The starting design is a 63-residue helical minibinder that lies across the strands of its target, a DUF4625 domain-containing protein from an Ignavibacteriota bacterium. All structures and binding effects here are computed, not measured.

Target: MKFVNFLLLFTFLLVTSCSNKPEPNLELFSPEAFAFDVGDYWEVNAEVYAKGFDYKESGDTVISKLVYWIDLVSPKGDTLKSIFDDSIEEYSNKVIPEMSLEAQLEIDTSYVKGNYKFIFNVKDDISKQKKSITAKFELE

Starting design: NEIEEFVEKLEQMLKNKSPEEVREEKREIKELVRDFIRENPDFKTEEIREVLEGLRDILRQYR

Backbone model:
Amino acid sequence: MKFVNFLLLFTFLLVTSCSNKPEPNLELFSPEAFAFDVGDYWEVNAEVYAKGFDYKESGDTVISKLVYWIDLVSPKGDTLKSIFDDSIEEYSNKVIPEMSLEAQLEIDTSYVKGNYKFIFNVKDDISKQKKSITAKFELE
Amino acid sequence: NEIEEFVEKLEQMLKNKSPEEVREEKREIKELVRDFIRENPDFKTEEIREVLEGLRDILRQYR
């Protein structure tokens, strides 16, 4: 009886000690978009930072992967879905605390001047969490 | 050349910076690029592309 109870208690302690990894909580911050007049078109640079994404371990390597896509909102409110998409996979010997996600888009001169928005959509390919945030820019 | 010197100046702004400082300096760098293009209205499209390629390389290096 007493030895069986000790073994069950010991097994419980081992299970609880294996749960050291913090819960992933994907957050997006510092969204930015800047339009540069090239003459023949606008080049729009977009950037957002992500933190709280998950990771997996392979030996001494930590691996994180984010998938992201951008929707464009016109001054009238019309939305073009997924005008840019990409993914970033980072390898490190340490947990990666944050990543910047960037895009470079060419917008031709047929687009009306005015205030636009990007919607950044980011998916953590490991935790499956998804978040969105907006950045504003102007075509002048 | 003038563009190479400008891009080198931008790169120096990010050396030996904390992650938070890099984030803030990237914002400033984008403003400086916009100002540089505006201050050089005689740049042809190819020269503007060279500046923007330099910016892209910096942003990718300090991801």

The binder's second and third helices cover the target's hydrophobic F34, F36 and V38, while its R23, K26, R27 and K30 reach the target's acidic E32, E47 and E98. Each variant is compared with the template, the best design so far.

## E31D, T45V

Do E31D and T45V hurt binding?

Prediction: No, it is essentially unchanged, and the template stays. The shorter D31 still touches target F34. V45 rests against target V38, which threonine only grazes, with no evident benefit.

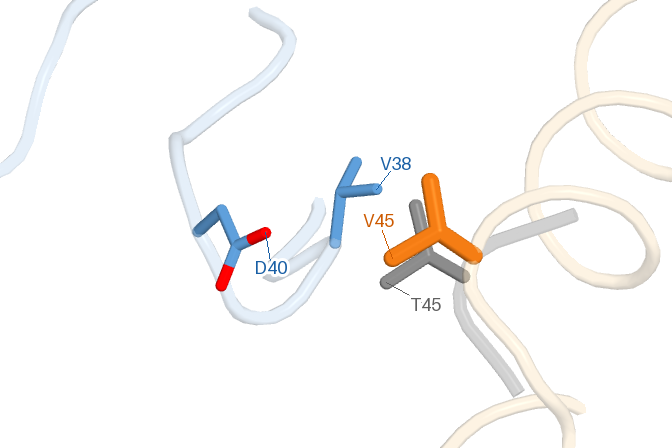
T45V near target V38 and D40, with the old side chain gray, the new one orange and target residues blue. In every panel, a dashed line is a polar contact in that particular model; the text follows the consensus of the predictions, so the two can differ.

## E31Q, L52R, L55Q

Do E31Q, L52R and L55Q make a weaker binder?

Prediction: Yes, far weaker, so they are dropped. The variant cannot be placed reliably on the target. Both third-helix leucines cover target F36 in the template, and making them polar together probably disrupts that hydrophobic patch.

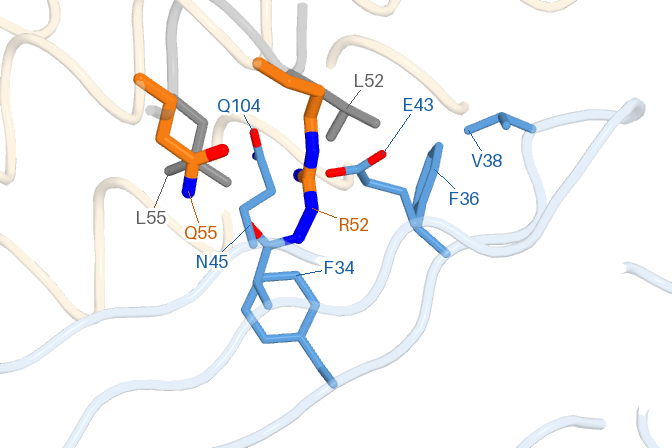
L52R and L55Q with target F34, F36, V38 and E43.

## K30H, R49L

Claim: K30H with R49L beats the template. Agree or disagree?

Prediction: Agree, it binds far better and becomes the template. H30 trades lysine's salt bridges to target E32 and E47 for contact with both F34 and F36. L49 gives up a hydrogen bond to target Y41 and leans on V38. Better coverage of the hydrophobic patch may explain the gain, though neither edit is tested alone.

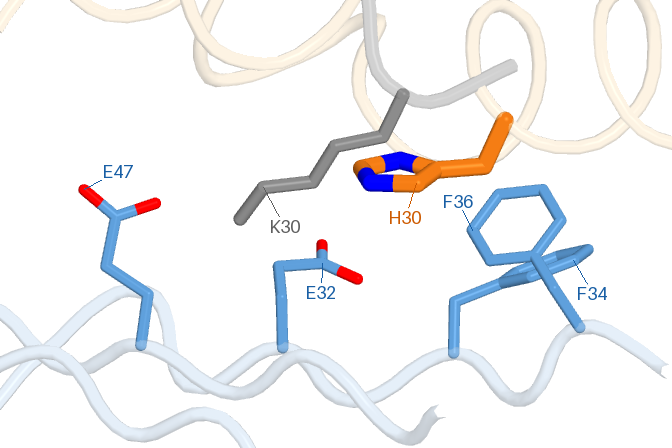
K30H among target E32, F34, F36 and E47.

## R23K, K26E

Do R23K and K26E hurt binding?

Prediction: Yes, and neither is kept. K23 retains the salt bridge to target E98. E26, however, puts a negative charge beside target E47, lysine's former partner, making repulsion a likely cause.

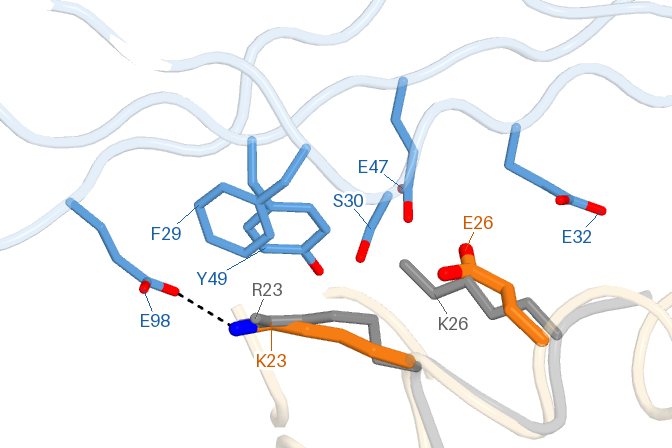
R23K and K26E near target E32, E47, Y49 and E98.

## K26R, L52F

Do K26R and L52F make a weaker binder?

Prediction: Yes, much weaker, so the template stands. R26 still pairs with target E47, and F52 touches target F36 but no longer E43. The binder's E31, V33 and R34 lose contacts with the target's phenylalanines, suggesting that the larger side chains unsettle the second helix.

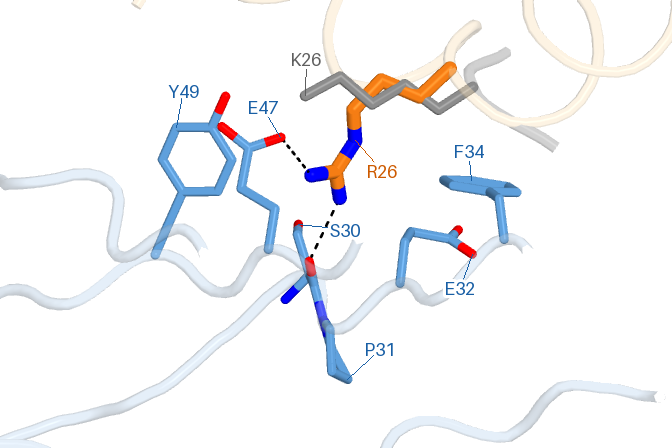
K26R beside target S30, E32, E47 and Y49.

## R23K, R27K, R38N

Claim: R23K, R27K and R38N improve binding. Agree or disagree?

Prediction: Disagree; it is far worse, and the edits are dropped. K23 keeps its bridge to target E98, but K27 loses arginine's links to target E32 and the A33 backbone, and only brushes F34. N38 forfeits a bridge to target E140. These second-helix losses may add up.

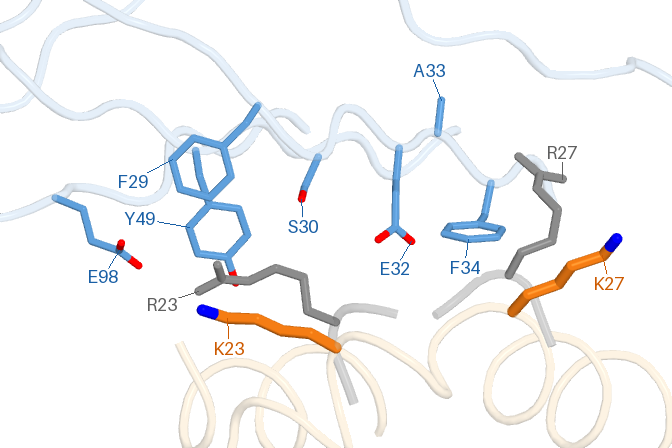
R23K and R27K with target E32, A33, F34, Y49 and E98.

## R27Y, V33L

Do R27Y and V33L hurt binding?

Prediction: Yes, badly, and the template stays. Y27 touches target F34 without arginine's polar links, while L33 remains on target F36. The binder's E31 and R34 come away from target F34, perhaps because the new shapes fit poorly.

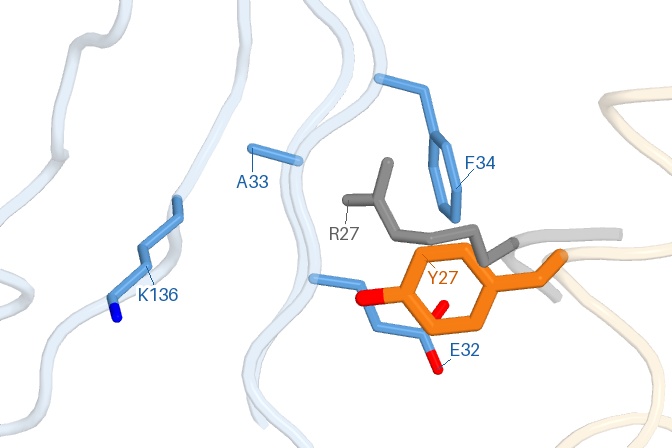
R27Y near target E32, A33, F34 and K136.

## R38M, I48Q

Do R38M and I48Q make a weaker binder?

Prediction: Yes, far weaker, and both are discarded. M38 cannot form the salt bridge to target E140. Q48 still meets target V38, but a polar amide probably suits that hydrophobic partner less well than isoleucine does.

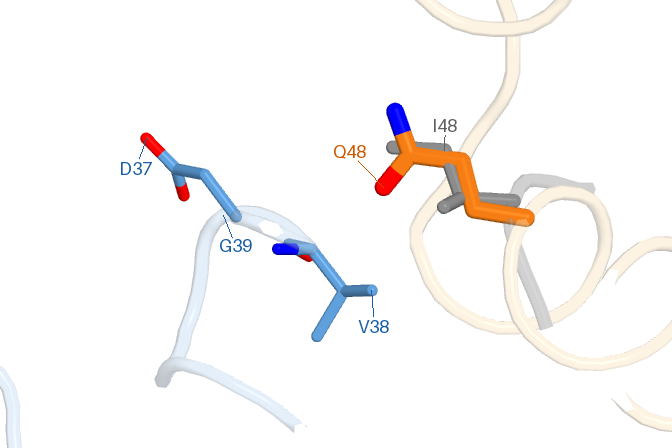
I48Q beside target D37, V38 and G39.

## E31P, L49E

Claim: E31P with L49E beats the template. Agree or disagree?

Prediction: Disagree; it is about equal and is not kept. Although proline tends to disturb helices, P31 maintains contact with target F34. E49 exchanges contact with target V38 for a hydrogen bond to Y41, possibly an even trade.

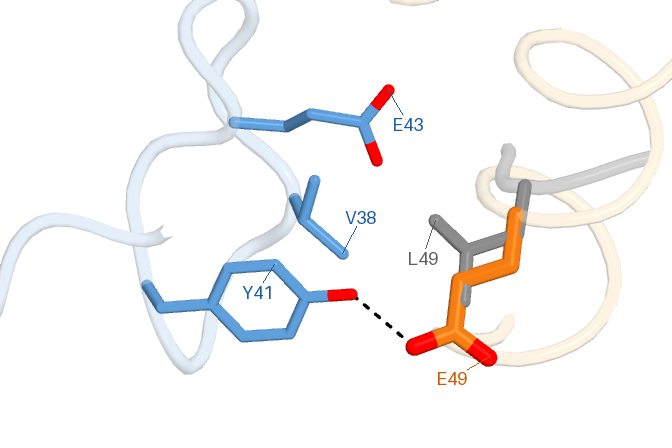
L49E with target V38, Y41 and E43.

## R27H, T45K

Do R27H and T45K hurt binding?

Prediction: No, they help, and both enter the template. H27 replaces the salt bridge to target E32 with a hydrogen bond and stays against F34. K45, on the third helix, loses a hydrogen bond to the target's V38 backbone but reaches Y41 and pairs with D40 in the same loop. Either edit could supply the gain.

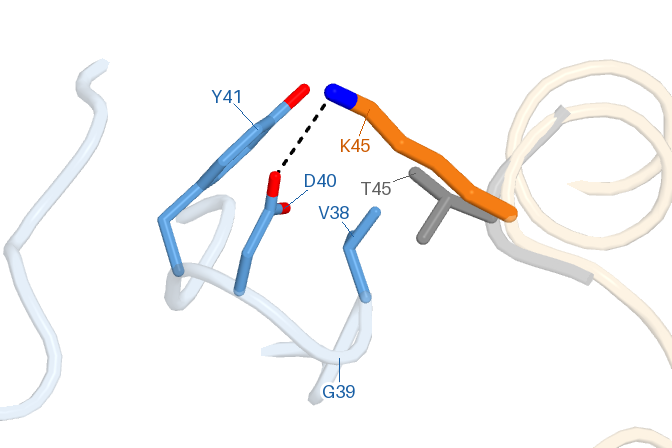
T45K at target V38, G39, D40 and Y41.

## K45S, R60N

Do K45S and R60N make a weaker binder?

Prediction: No, binding is about the same, and the template stays. Salt bridges to target D40 and E102 disappear, while S45 hydrogen-bonds to the target's V38 backbone. Neither bridge appears essential.

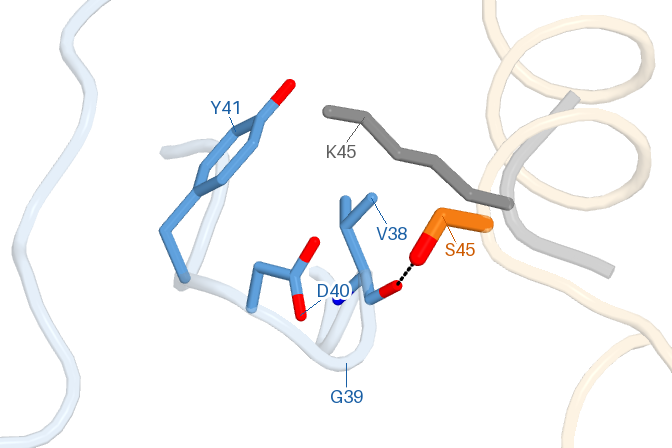
K45S at target V38, G39, D40 and Y41.

## K9Q, K26W, L52I

Claim: K9Q, K26W and L52I improve binding. Agree or disagree?

Prediction: Agree, and all three carry forward. W26 replaces the salt bridge to target E47 with a hydrogen bond and spreads over E32, A33, F34 and N45. I52 keeps leucine's partners, and Q9, on the first helix, has no lasting target contact. The broad tryptophan ring is the likeliest contributor, though it is not tested alone.

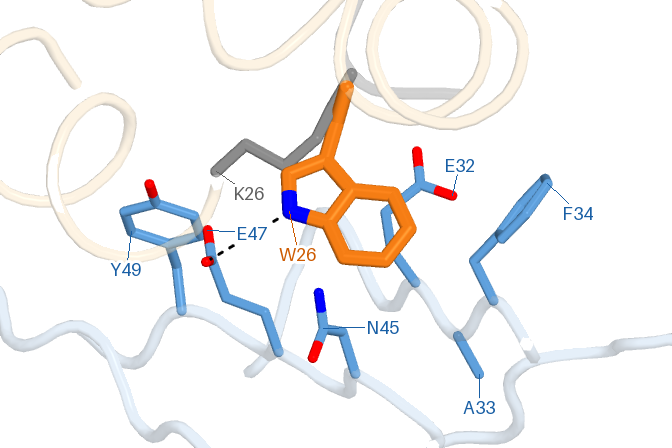
K26W among target E32, A33, F34, N45 and E47.

## L55A, R63K

Do L55A and R63K hurt binding?

Prediction: No, it barely changes, and the template stands. The small A55 no longer reaches target F36, a contact that seems dispensable. At the binder's end, K63 preserves the salt bridges to target E47 and E102.

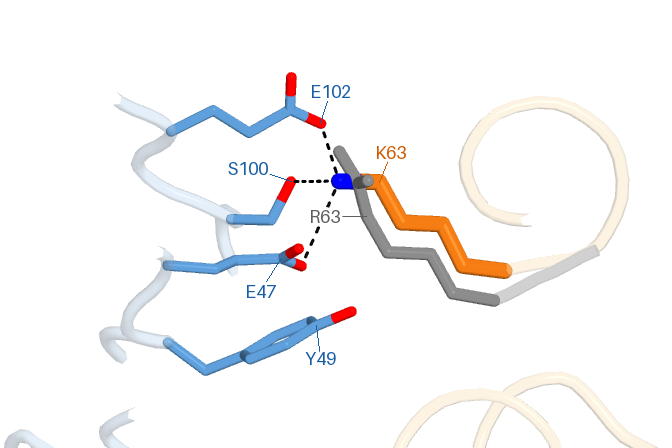
R63K near target E47, Y49, S100 and E102.

## H27I, R38N, R63K

Do H27I, R38N and R63K make a weaker binder?

Prediction: No, it is about equal, and the edits are not kept. I27 touches target E32 instead of F34, and K63 again holds its bridges. N38 loses the bridge to target E140, so that loss alone may not explain the earlier setbacks involving binder R38.

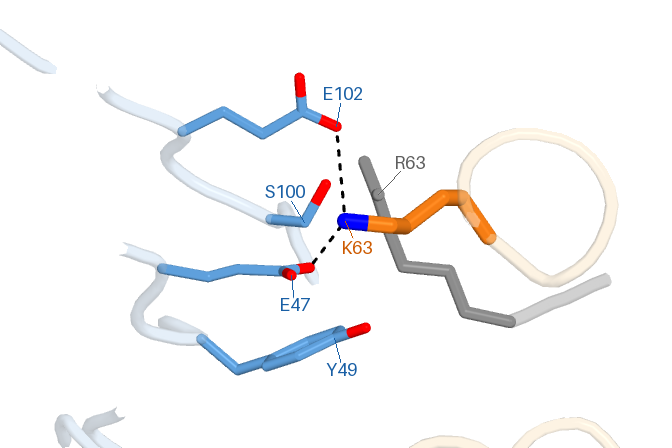
R63K with target E47, Y49, S100 and E102.

## E31N, I37Y, K45A

Claim: E31N, I37Y and K45A improve on the template. Agree or disagree?

Prediction: Disagree; binding is far worse, and the template stays. No dependable bound structure emerges, so contacts cannot settle the cause. Other edits at binder positions 31 and 45 are tolerated, which casts suspicion on the bulky Y37, where isoleucine sits against target F36.

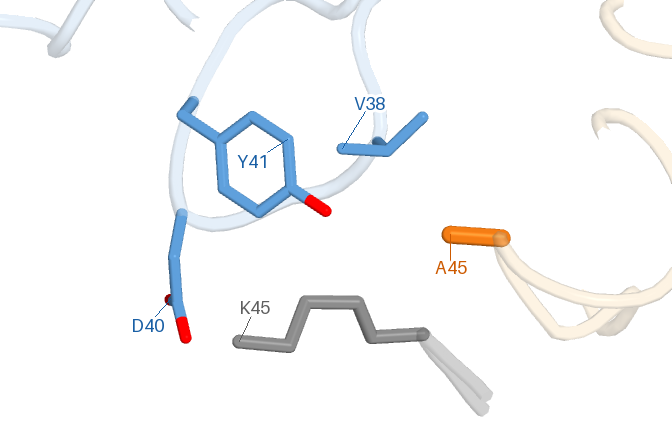
K45A near target V38, D40 and Y41.

## W26K, H30L, D42E

Do W26K, H30L and D42E hurt binding?

Prediction: Yes, severely, and none is kept. K26 regains the bridge to target E47 but loses tryptophan's wide footprint. L30 still covers target F34 and F36 but cannot hydrogen-bond to N45. Binder loop position 42 has no stable contact either way, so the lost rings probably matter most.

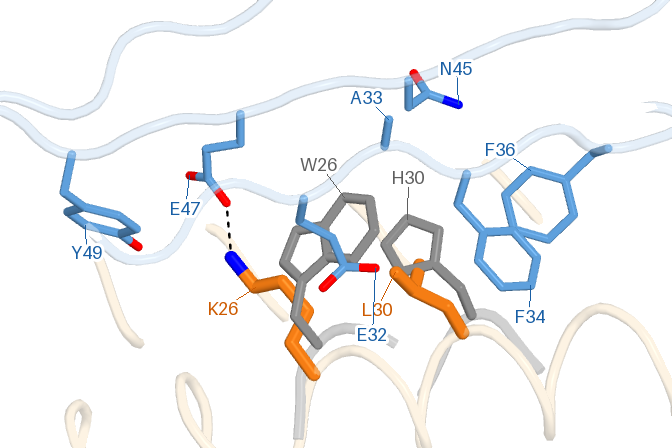
W26K and H30L among target E32, F34, F36, N45 and E47.

## R23E, R38A, R63W

Do R23E, R38A and R63W make a weaker binder?

Prediction: Yes, far weaker, and they are dropped. The arginines' salt bridges to target E98, E140, E47 and E102 vanish. The binder shifts, with W63 against target E32 and the negative E23 close to that same glutamate. Losing so much positive charge likely suits this acidic face poorly.

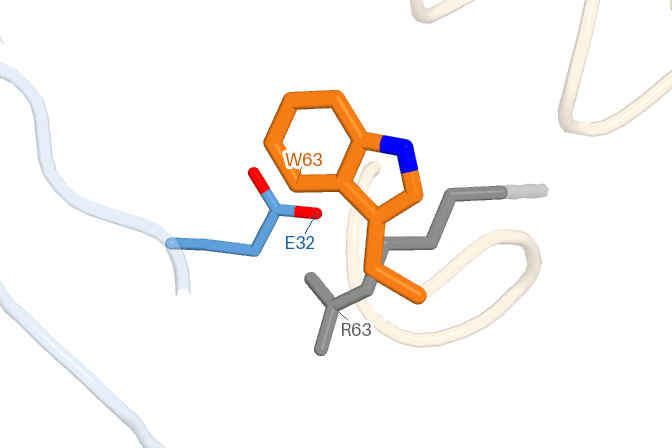
R63W near target E32, with the old binder laid onto the new pose.

## The final design

Which design is best overall?

It carries K9Q, K26W, R27H, K30H, T45K, R49L and L52I. Its interface is modelled with confidence, and it is predicted to bind far better than the start.

Final design: NEIEEFVEQLEQMLKNKSPEEVREEWHEIHELVRDFIRENPDFKKEEILEVIEGLRDILRQYR

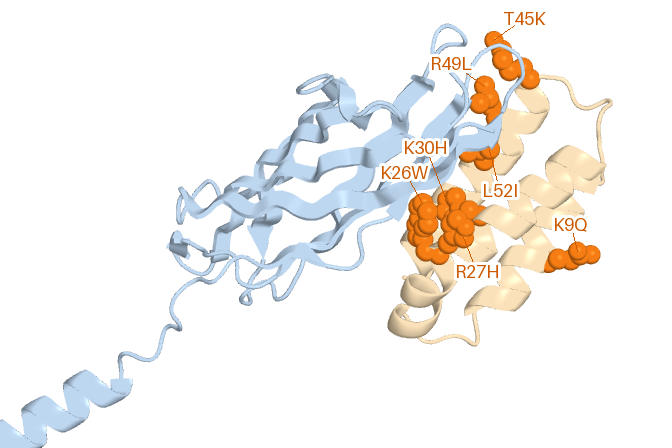
The final complex, with the target pale blue, the binder pale orange and side chains that differ from the start as orange spheres.

What does this target want from a binder?

The predictions favor rings that can also hydrogen-bond at binder positions 26 and 30: tryptophan and histidine, together covering target F34, F36 and N45. Around target F36 and V38, they favor keeping the binder's aliphatic V33, I37, I48 and I52. Positive side chains at binder positions 23, 34, 56 and 63 complement the surrounding glutamates. Binder positions 27, 31, 38, 45, 49, 55 and 60 each tolerate some change.

Because the edits come in groups, individual roles remain inferences. Still, the predictions argue against negative charge at binder positions 23 and 26, polar side chains at 48 and 52, and extra bulk at 33, 37 and 52.